Q: The target is the MIP18 family-like domain-containing protein, possibly one domain of it.
Target sequence: MITTEEIKNKLKEVVDPELGVNIVDLGLVYEIREDKGNINILMTLTTPGCPMAAGFTQEVERKIRQIKGVKKVRVDLTFDPPWTPDKMSKEARKKLGWRT
Starting Fv, numbered sequentially along each chain: VH: EVQLVESGGGLVQPGGSLRLSCAASGFKDKVLSAHWVRQAPGKGLEWVAYIRFRSGEKYYADSVKGRFTISADTSKNTAYLQMNSLRAEDTAVYYCARFGFYIDPEKLKLIYNIYWGQGTLVTVSS VL: DIQMTQSPSSLSASVGDRVTITCRASQSIYIFLAWYQQKPGKAPKLLIYSASTLQSGVPSRFSGSRSGTDFTLTISSLQPEDFATYYCQQDYDFPVTFGQGTKVEIK

This is the structural model for those sequences.
């Protein structure tokens, strides 16, 4: 049985290539669903202007497939609600020079 | 003031080589990446290459793959485009474009900026 | 590769006219579309990113919208300084691709 925490830990290996911070600490992961090895990730991106979106969702998908027992992976992008910097973890805000 | 200065353009024969430079100064943004974009005389814009400074990851248009190499020297805040095996269809103005970001603590937002140089002309002709 | 089909290729308009330029992506690019203005001998200038977000310092007469894979740049009341060539550009996937451009000329 694949836990949400296992998925979340794996997602921490995926780093936003422009900002250099993992997507969990950036607050980009909105929802994780697991059902019998079928994984659905609902996520967003920071301000677009980076031509990495397609490759980025593929990288997320590829990382999740490394988890033992994964059957299908779906990664959906949403921009509602819009991402804001206050979704970042305390550590991510410090690394990027953002005050809390 | 922010400046991007391209250099290294000129006239070269087919099969020749040129190295373009894009030197940056006056940036207060954290600079993340560089693009090269070209424009043939009287034509539209064509993306050529990209480098991400943090990882060194590089991407190329199919039309230049295997002939052009993008690189960067972050200590000199300079990006480069090595162009080998040049062809007549490579004749263009070559622009450097740099992406960066600024975190504005007063406005509580992340601001992306793109800066363009004025271009350097490459002419490939016998 | 993602093709960006821009139309019209040129148009003539008068100061004060409402101008609409369209761009269609060959596949979904979500909101990852930018609009650029370019004047002769100059580098491109970013007007709009993320389909509809106005870049800082760009006049509010410029606006962008999206319906699926169809994107629109609108100039609500054309000004003399707006006569230029306009390009859409997707930045969803590599290779980065531009539309063919729309030349806006004085009538």
Every structure and binding effect discussed here is computed, not measured. The first variant combines VH Leu32→Ile (CDR-H1), VH Arg52→Trp (CDR-H2) and VL Tyr49→Leu (framework). How does it compare with the parent?

A: It is level with the parent by the score, so the parent stays. VH Ile32 still rests on target Glu18, as Leu32 does. VH Arg52 touches target Pro17 and Met52; Trp52 keeps both and adds Glu18 and Cys50, probably because its ring system is broad. VL Leu49 only grazes Pro48 and Gly49. The extra contact brings no predicted gain.

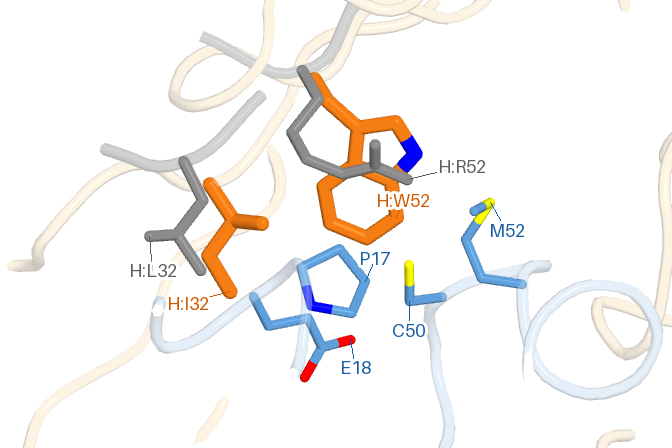
VH Arg52→Trp and Leu32→Ile near target Pro17, Glu18, Cys50 and Met52; old side chains gray, new ones orange, target residues blue. Here and below, any dashes link polar atoms that lie close in one sampled model; only those that persist from model to model count as bonds in the text.

Q: What do three VL replacements do together: Ile31→Leu and Phe32→Trp in CDR-L1, and Val96→Phe in CDR-L3?

A: This variant is far inferior in the prediction, and the parent stays. In the parent, Ile31 lies on target Pro48 and Phe79, Phe32 fills a greasy patch of Leu45, Pro48, Ala53 and Phe79, and Val96 meets Pro51. The variant cannot be placed reliably, so its own contacts are unknown. Larger Trp and Phe side chains may crowd this surface, though the three effects can't be separated.

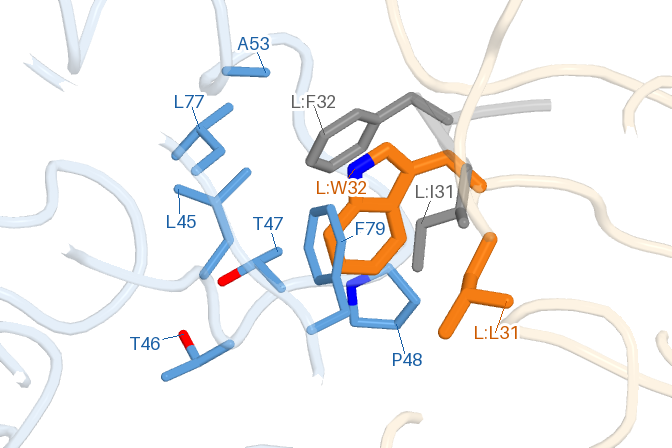
VL Phe32→Trp and Ile31→Leu near target Leu45, Thr46, Thr47, Pro48, Ala53, Leu77 and Phe79.

Q: Next come two replacements in CDR-H3, VH Asp104→Asn and VH Tyr112→Met. Does the variant hold up?

A: No, it falls far behind in the prediction, and the parent is kept. Parent Asp104 merely brushes target Trp98, while Tyr112 sits against Thr47. The variant yields no trustworthy placement. Met lacks both the ring and the hydroxyl of Tyr, which may matter here, but the Asp104 change is not ruled out.

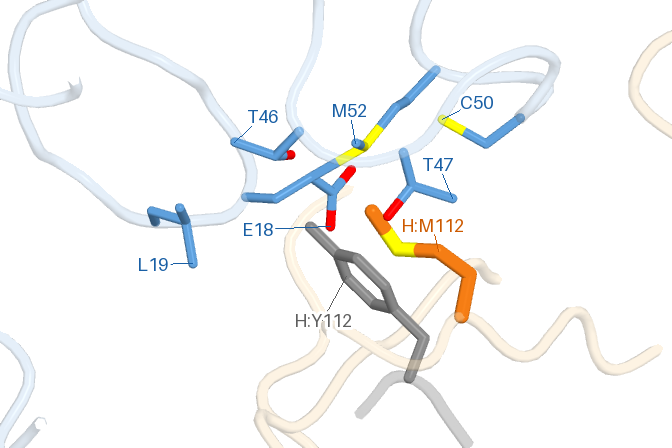
VH Tyr112→Met near target Glu18, Leu19, Thr46, Thr47, Cys50 and Met52.

Q: What about VH Leu108→Pro in CDR-H3 with VL Phe32→Asn in CDR-L1?

A: Affinity is expected to drop greatly, so the parent stands. Its Leu108 leans on target Trp98, and its VL Phe32 covers Leu45, Pro48, Ala53 and Phe79. With both replaced, the modelled complex is not dependable. Asn is smaller than Phe and has no ring, so it probably covers that patch poorly; Pro may also stiffen the loop.

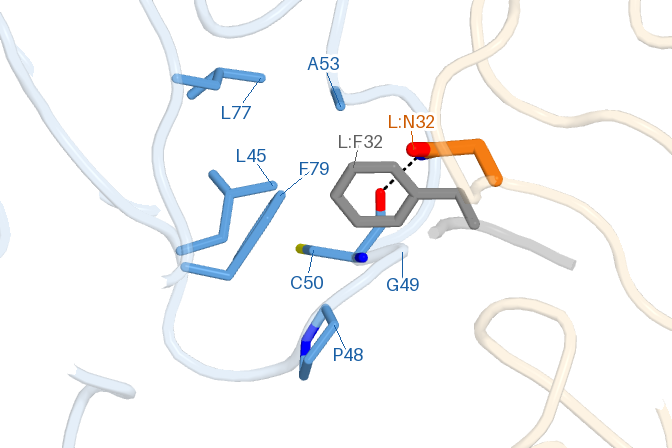
VL Phe32→Asn near target Leu45, Pro48, Gly49, Cys50, Ala53, Leu77 and Phe79.

Q: Now VH Arg54→Trp (CDR-H2), VH Tyr112→Asp (CDR-H3) and VL Ser50→Ala (CDR-L2). Where does that variant land?

A: It is inferior by the score, and the parent remains. Parent Arg54 skims target Pro17 and Gly20, Tyr112 contacts Thr47, and VL Ser50 contacts Pro48. The variant's placement is uncertain, so none of these can be followed. Asp112 gives up the aromatic ring and brings a negative charge, one plausible cause among three.

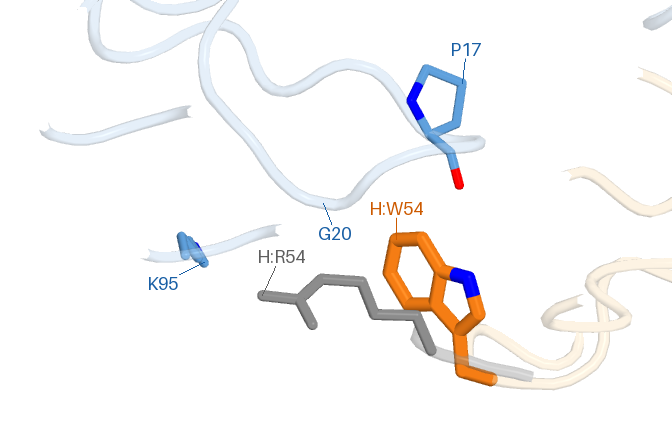
VH Arg54→Trp near target Pro17, Gly20 and Lys95.

Q: Suppose the variant carries VH Phe101→Ile (CDR-H3), VL Tyr30→Glu (CDR-L1) and VL Asp91→Lys (CDR-L3).

A: The prediction puts it behind the parent, which is retained. There, Phe101 rests on target Leu19, VL Tyr30 on Leu77, and VL Asp91 on Gly49 and Pro51. The model offers no reliable arrangement for the variant. Two aromatic rings disappear and a long, positively charged Lys enters; any of these could hurt, and the bundle doesn't say which.

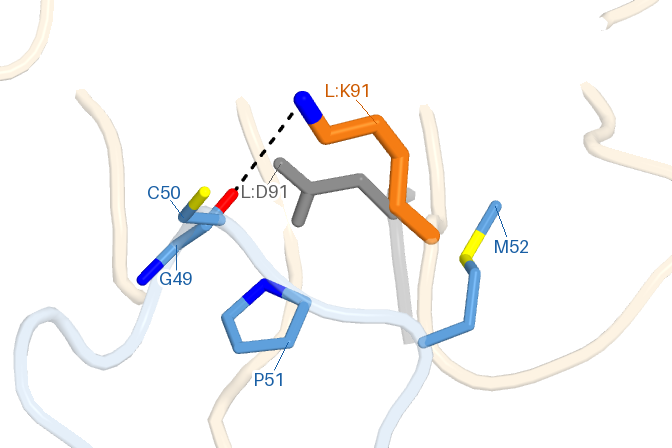
VL Asp91→Lys near target Gly49, Cys50, Pro51 and Met52.

Q: Two smaller side chains in VL come next: Tyr49→Ser in the framework and Asp93→Ser in CDR-L3. Is affinity expected to change?

A: Hardly; the variant ties with the parent, which stays. Tyr49 has no steady target contact, and neither does Ser49. Asp93 lies on target Ala54, whereas Ser93 just skims Pro51 and Ala54. Evidently neither side chain contributes much to the predicted affinity.

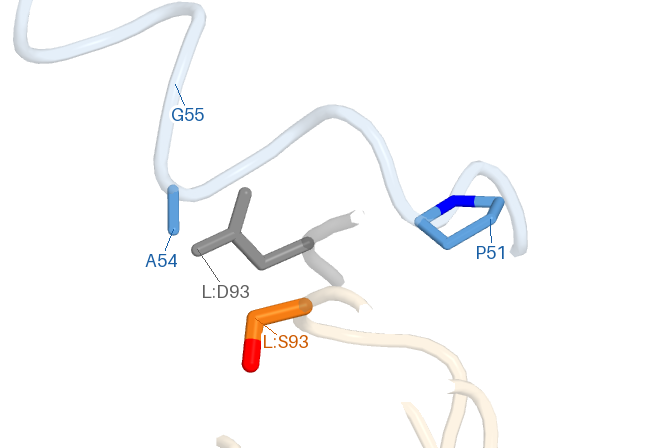
VL Asp93→Ser near target Pro51, Ala54 and Gly55.

Q: And VL Ile31→Val (CDR-L1), Ser50→Thr (CDR-L2) and Asp91→Phe (CDR-L3)?

A: No real difference appears by the score, so the parent is unchanged. Shorter Val31 keeps target Phe79 but loses Pro48. Thr50 trades Pro48 for a light touch on Thr47, and Phe91 keeps Pro51 but not Gly49. VH Tyr59 and VL Phe94 also leave Met52. An aromatic ring seems tolerable at VL 91, even with contacts thinning elsewhere.

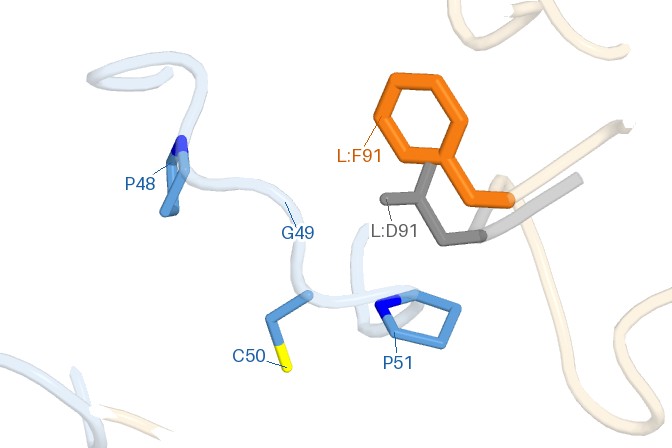
VL Asp91→Phe near target Pro48, Gly49, Cys50 and Pro51.

Q: How does the parent compare with a variant bearing VH Arg54→Ile (CDR-H2), VL Tyr30→Lys (CDR-L1) and VL Tyr92→Trp (CDR-L3)?

A: The two are about equal in the prediction, and the parent stays, although the binder shifts on the target. VL Trp92 keeps one backbone hydrogen bond, to target Ala54, loses the one to Ala53, and reaches Leu77, which Lys30 no longer holds. VH Ile54 grazes only Gly20. VH Arg52 and Glu57 gain salt bridges with target Glu59 and Arg62, but Glu57 also nears the like-charged Glu59, and contacts with Met52 and Gly49 vanish. Gains and losses seem to cancel.

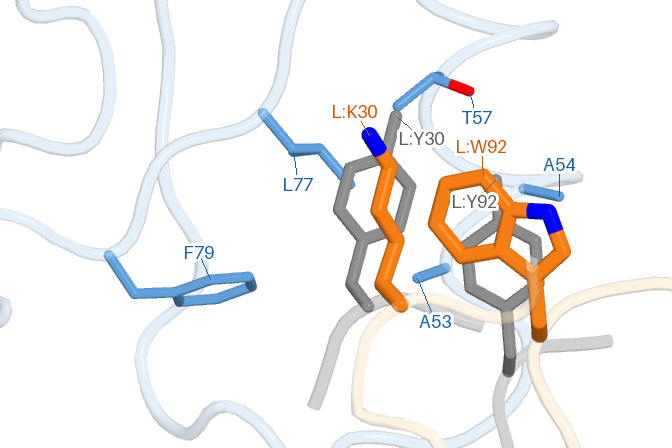
VL Tyr92→Trp and Tyr30→Lys near target Ala53, Ala54, Thr57, Leu77 and Phe79.

Q: Two Tyr residues become Phe: VH Tyr112 in CDR-H3 and VL Tyr49 in the framework. What is the result?

A: Far inferior by the score; the parent holds. Each replacement removes only a hydroxyl, yet the variant has no dependable placement. VH Tyr112 contacts target Thr47 in the parent, while VL Tyr49 has no steady contact. Since Leu and Ser at VL 49 left the ranking level, the hydroxyl at VH 112 is the likelier loss, though this variant doesn't isolate it.

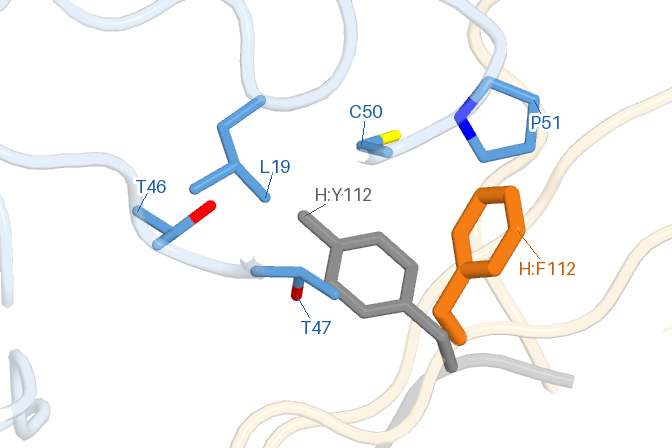
VH Tyr112→Phe near target Leu19, Thr46, Thr47, Cys50 and Pro51.

Q: What follows from VL Ile31→Glu (CDR-L1) with VL Ser50→Thr (CDR-L2)?

A: The variant matches the parent in the prediction and is not carried forward. Glu31 stays on target Phe79 but leaves Pro48, and Thr50 moves from Pro48 to Phe79. VL Tyr49 picks up Pro48, and VH Leu110 picks up Pro85. These new contacts may offset placing a charge beside greasy residues.

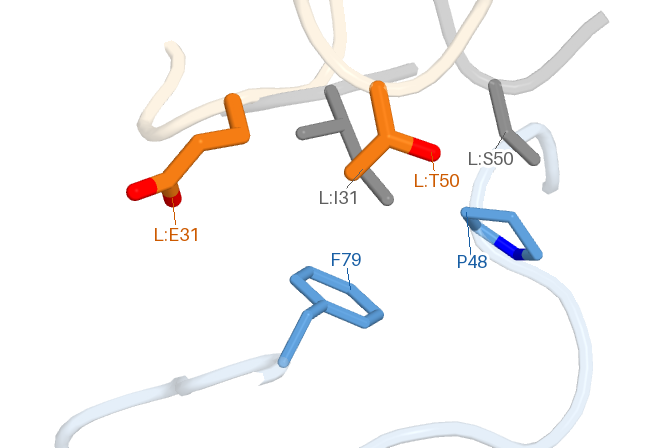
VL Ser50→Thr and Ile31→Glu near target Pro48 and Phe79.

Q: Within CDR-H3, VH Phe99→Arg is paired with VH Pro105→Tyr. How does this variant fare?

A: It is superior by the score and becomes the parent, carrying both replacements. Phe99 touches target Gly49; Arg99 forms a salt bridge with Glu18 and a hydrogen bond to the backbone of Gly49. Pro105 scarcely meets target Arg99, whereas Tyr105 lies on Trp98 and Arg99 and bonds to the backbone of Gly97. Opposite charges plausibly favor Arg beside Glu18, but the two replacements share the credit.

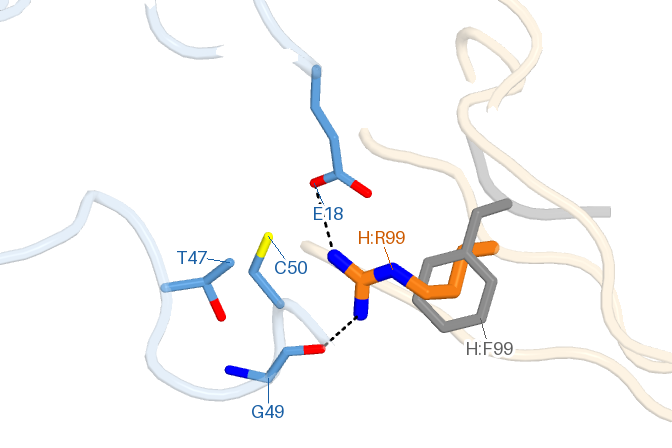
VH Phe99→Arg near target Glu18, Thr47, Gly49 and Cys50.

Q: On that parent, three more CDR-H3 replacements: VH Phe101→Tyr, Leu108→Gly and Lys109→Glu. What happens?

A: This variant comes out ahead and is the new parent, with all three carried forward. Tyr101 stays on target Leu19, as Phe101 does. Gly108 shrinks Leu's contact with Trp98 to a graze on Pro85 and Trp98, and Glu109 skims those same two residues, like Lys109. The listed contacts don't explain the gain.

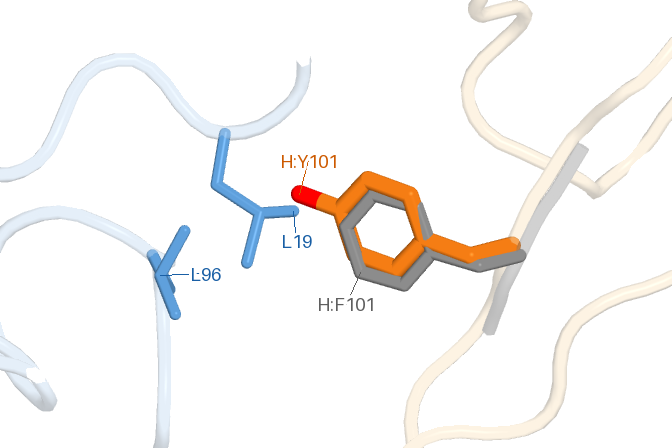
VH Phe101→Tyr near target Leu19 and Leu96.

Q: Next, VH Arg99→Thr (CDR-H3) joins VL Ile31→Trp (CDR-L1) and VL Tyr92→Glu (CDR-L3). Better or worse?

A: Much worse in the prediction, so the parent stays. Its Arg99 pairs with target Glu18 and bonds to the Gly49 backbone; VL Ile31 lies on Pro48 and Phe79, and VL Tyr92 on Ala53 and Ala54. The variant can't be positioned with confidence. Uncharged Thr cannot form that salt bridge, a likely part of the loss, but three changes are mixed.

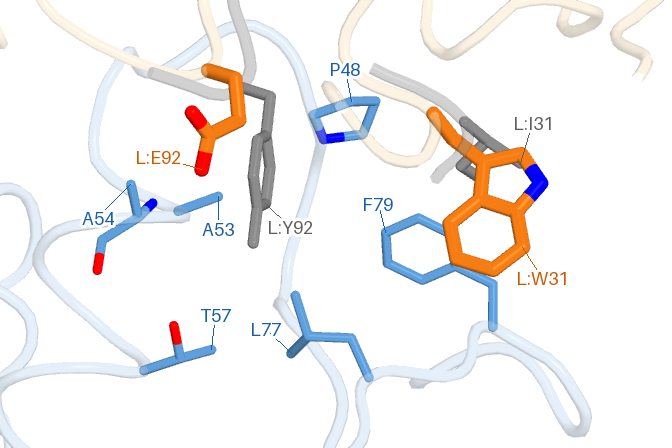
VL Tyr92→Glu and Ile31→Trp near target Pro48, Ala53, Ala54, Thr57, Leu77 and Phe79.

Q: What of VH Arg54→Val (CDR-H2) with VH Glu109→Phe and Leu110→Phe (CDR-H3)?

A: Affinity is expected to fall sharply, and the parent is kept. Phe110 actually gains target Leu19 and Leu96 beside Trp83 and Trp98, and Phe109 grazes Pro85 and Trp98 as Glu109 does. But Val54 loses Arg's hydrogen bond to the Pro17 backbone and its contact with Gly20. VH Tyr105 loses its Gly97 bond and Arg99 contact, and VH Tyr112 leaves Thr46. Added greasy bulk apparently doesn't repay the lost polar contacts.

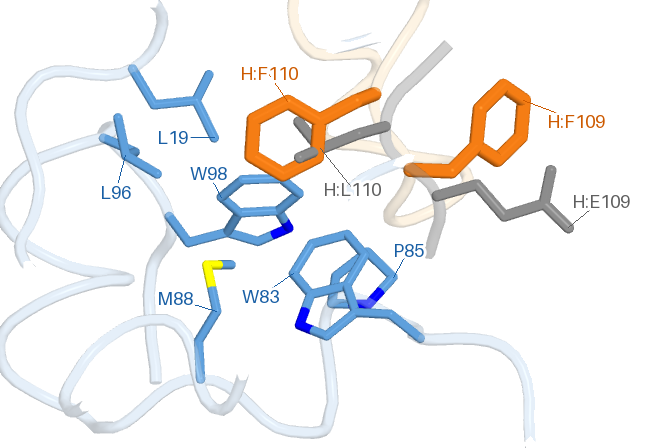
VH Leu110→Phe and Glu109→Phe near target Leu19, Trp83, Pro85, Met88, Leu96 and Trp98.

Q: Consider VH Leu32→Phe (CDR-H1) and VL Asp91→Asn (CDR-L3). Does either shape or charge matter here?

A: Together they make the variant inferior by the score, so the parent remains. Yet Phe32 still meets target Glu18, and Asn91 still meets Pro51, just as the old side chains do. These contacts leave the drop unexplained, and neither replacement can be singled out.

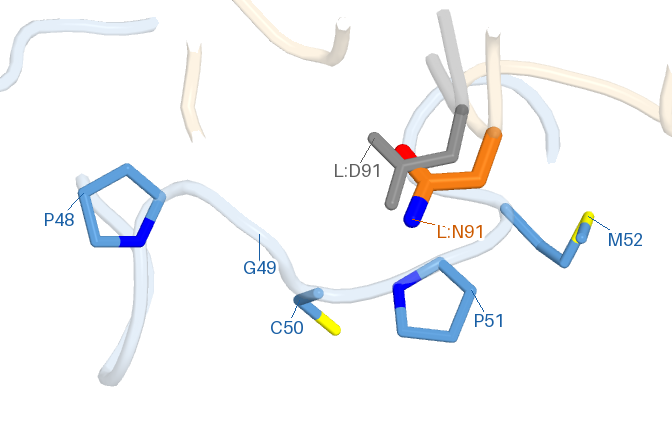
VL Asp91→Asn near target Pro48, Gly49, Cys50, Pro51 and Met52.

Q: And VH Leu32→Ile (CDR-H1), VH Leu110→Gln (CDR-H3) and VL Asp91→Gln (CDR-L3)?

A: That variant trails the parent by a wide margin, and the parent stays. Ile32 keeps target Glu18, and Gln91 adds Gly49 to Pro51. Gln110, however, keeps Trp83 but loses Trp98. Elsewhere, VH Arg99 loses its Glu18 salt bridge, VH Tyr112 its Thr46 hydrogen bond, and VL Ile31 its Pro48 contact. Polar Gln probably suits the Trp pair less well than Leu.

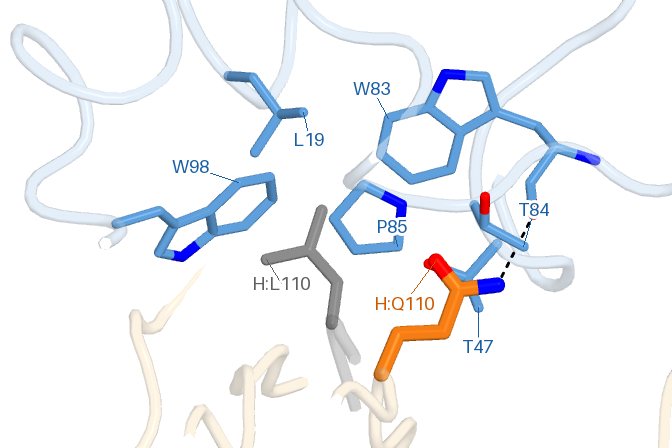
VH Leu110→Gln near target Leu19, Thr47, Trp83, Thr84, Pro85 and Trp98.

Q: Now VH Arg52→Ala (CDR-H2), VL Phe32→His (CDR-L1) and VL Asp91→Tyr (CDR-L3). What is predicted?

A: The combination is expected to enhance affinity, and it replaces the parent with all three changes. Small Ala52 still touches target Pro17. His32 keeps Ala53 and Phe79 but gives up Leu45, Pro48 and Leu77. Tyr91 holds Pro51 and adds Gly49. VH Ser33 and Tyr50 gain hydrogen bonds to Glu18, while Arg99 loses its bond to the Gly49 backbone, Arg54 leaves Gly20 and Tyr112 loses its Thr46 bond. The new polar contacts with Glu18 may outweigh those losses.

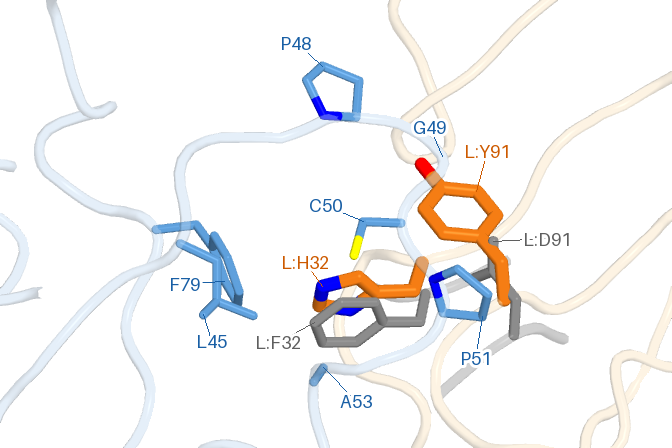
VL Phe32→His and Asp91→Tyr near target Leu45, Pro48, Gly49, Cys50, Pro51, Ala53 and Phe79.

Q: Which design is best overall?

A: That last variant, predicted to be far superior to the start. It carries VH Arg52→Ala, Phe99→Arg, Phe101→Tyr, Pro105→Tyr, Leu108→Gly and Lys109→Glu, plus VL Phe32→His and Asp91→Tyr.
Final sequences: VH: EVQLVESGGGLVQPGGSLRLSCAASGFKDKVLSAHWVRQAPGKGLEWVAYIAFRSGEKYYADSVKGRFTISADTSKNTAYLQMNSLRAEDTAVYYCARRGYYIDYEKGELIYNIYWGQGTLVTVSS VL: DIQMTQSPSSLSASVGDRVTITCRASQSIYIHLAWYQQKPGKAPKLLIYSASTLQSGVPSRFSGSRSGTDFTLTISSLQPEDFATYYCQQYYDFPVTFGQGTKVEIK

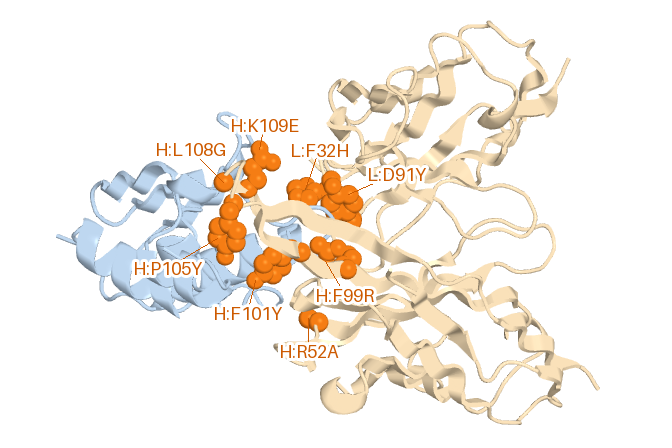
The whole final complex, target pale blue and binder pale orange, with side chains that differ from the start as orange spheres.

Q: What does this target want from a binder?

A: The predictions favor a charged and polar grip on target Glu18: Arg at VH 99, helped by Ser33 and Tyr50. They also favor Arg at VH 54, whose side chain bonds to the Glu18 and Leu19 backbones in the final model; Ile there is tolerated in one variant, while Trp and Val appear in losing ones.

Around target Leu96 to Arg99, Tyr suits VH 101 and 105, and Leu suits VH 110 against Trp83 and Trp98. Keep Tyr at VH 112: Met, Asp and Phe all occur in losing variants, always with other changes.

On the VL side, position 32 wants a mid-sized ring, Phe or His, over Ala53 and Phe79; Trp and Asn accompany large losses. At VL 91, beside Gly49 and Pro51, Tyr looks best and Phe is tolerated, while Lys, Asn and Gln sit in losing combinations. Tyr92 is worth keeping by Ala53 and Ala54; Trp is tolerated, but Glu accompanies a large loss. VL 49 and 93 appear more forgiving, though Phe at 49 occurs in a losing pair.

Avoid judging by contact alone: broader side chains at VH 52 and 110 gain contacts without any predicted benefit. Most replacements were tested together, so these preferences remain provisional.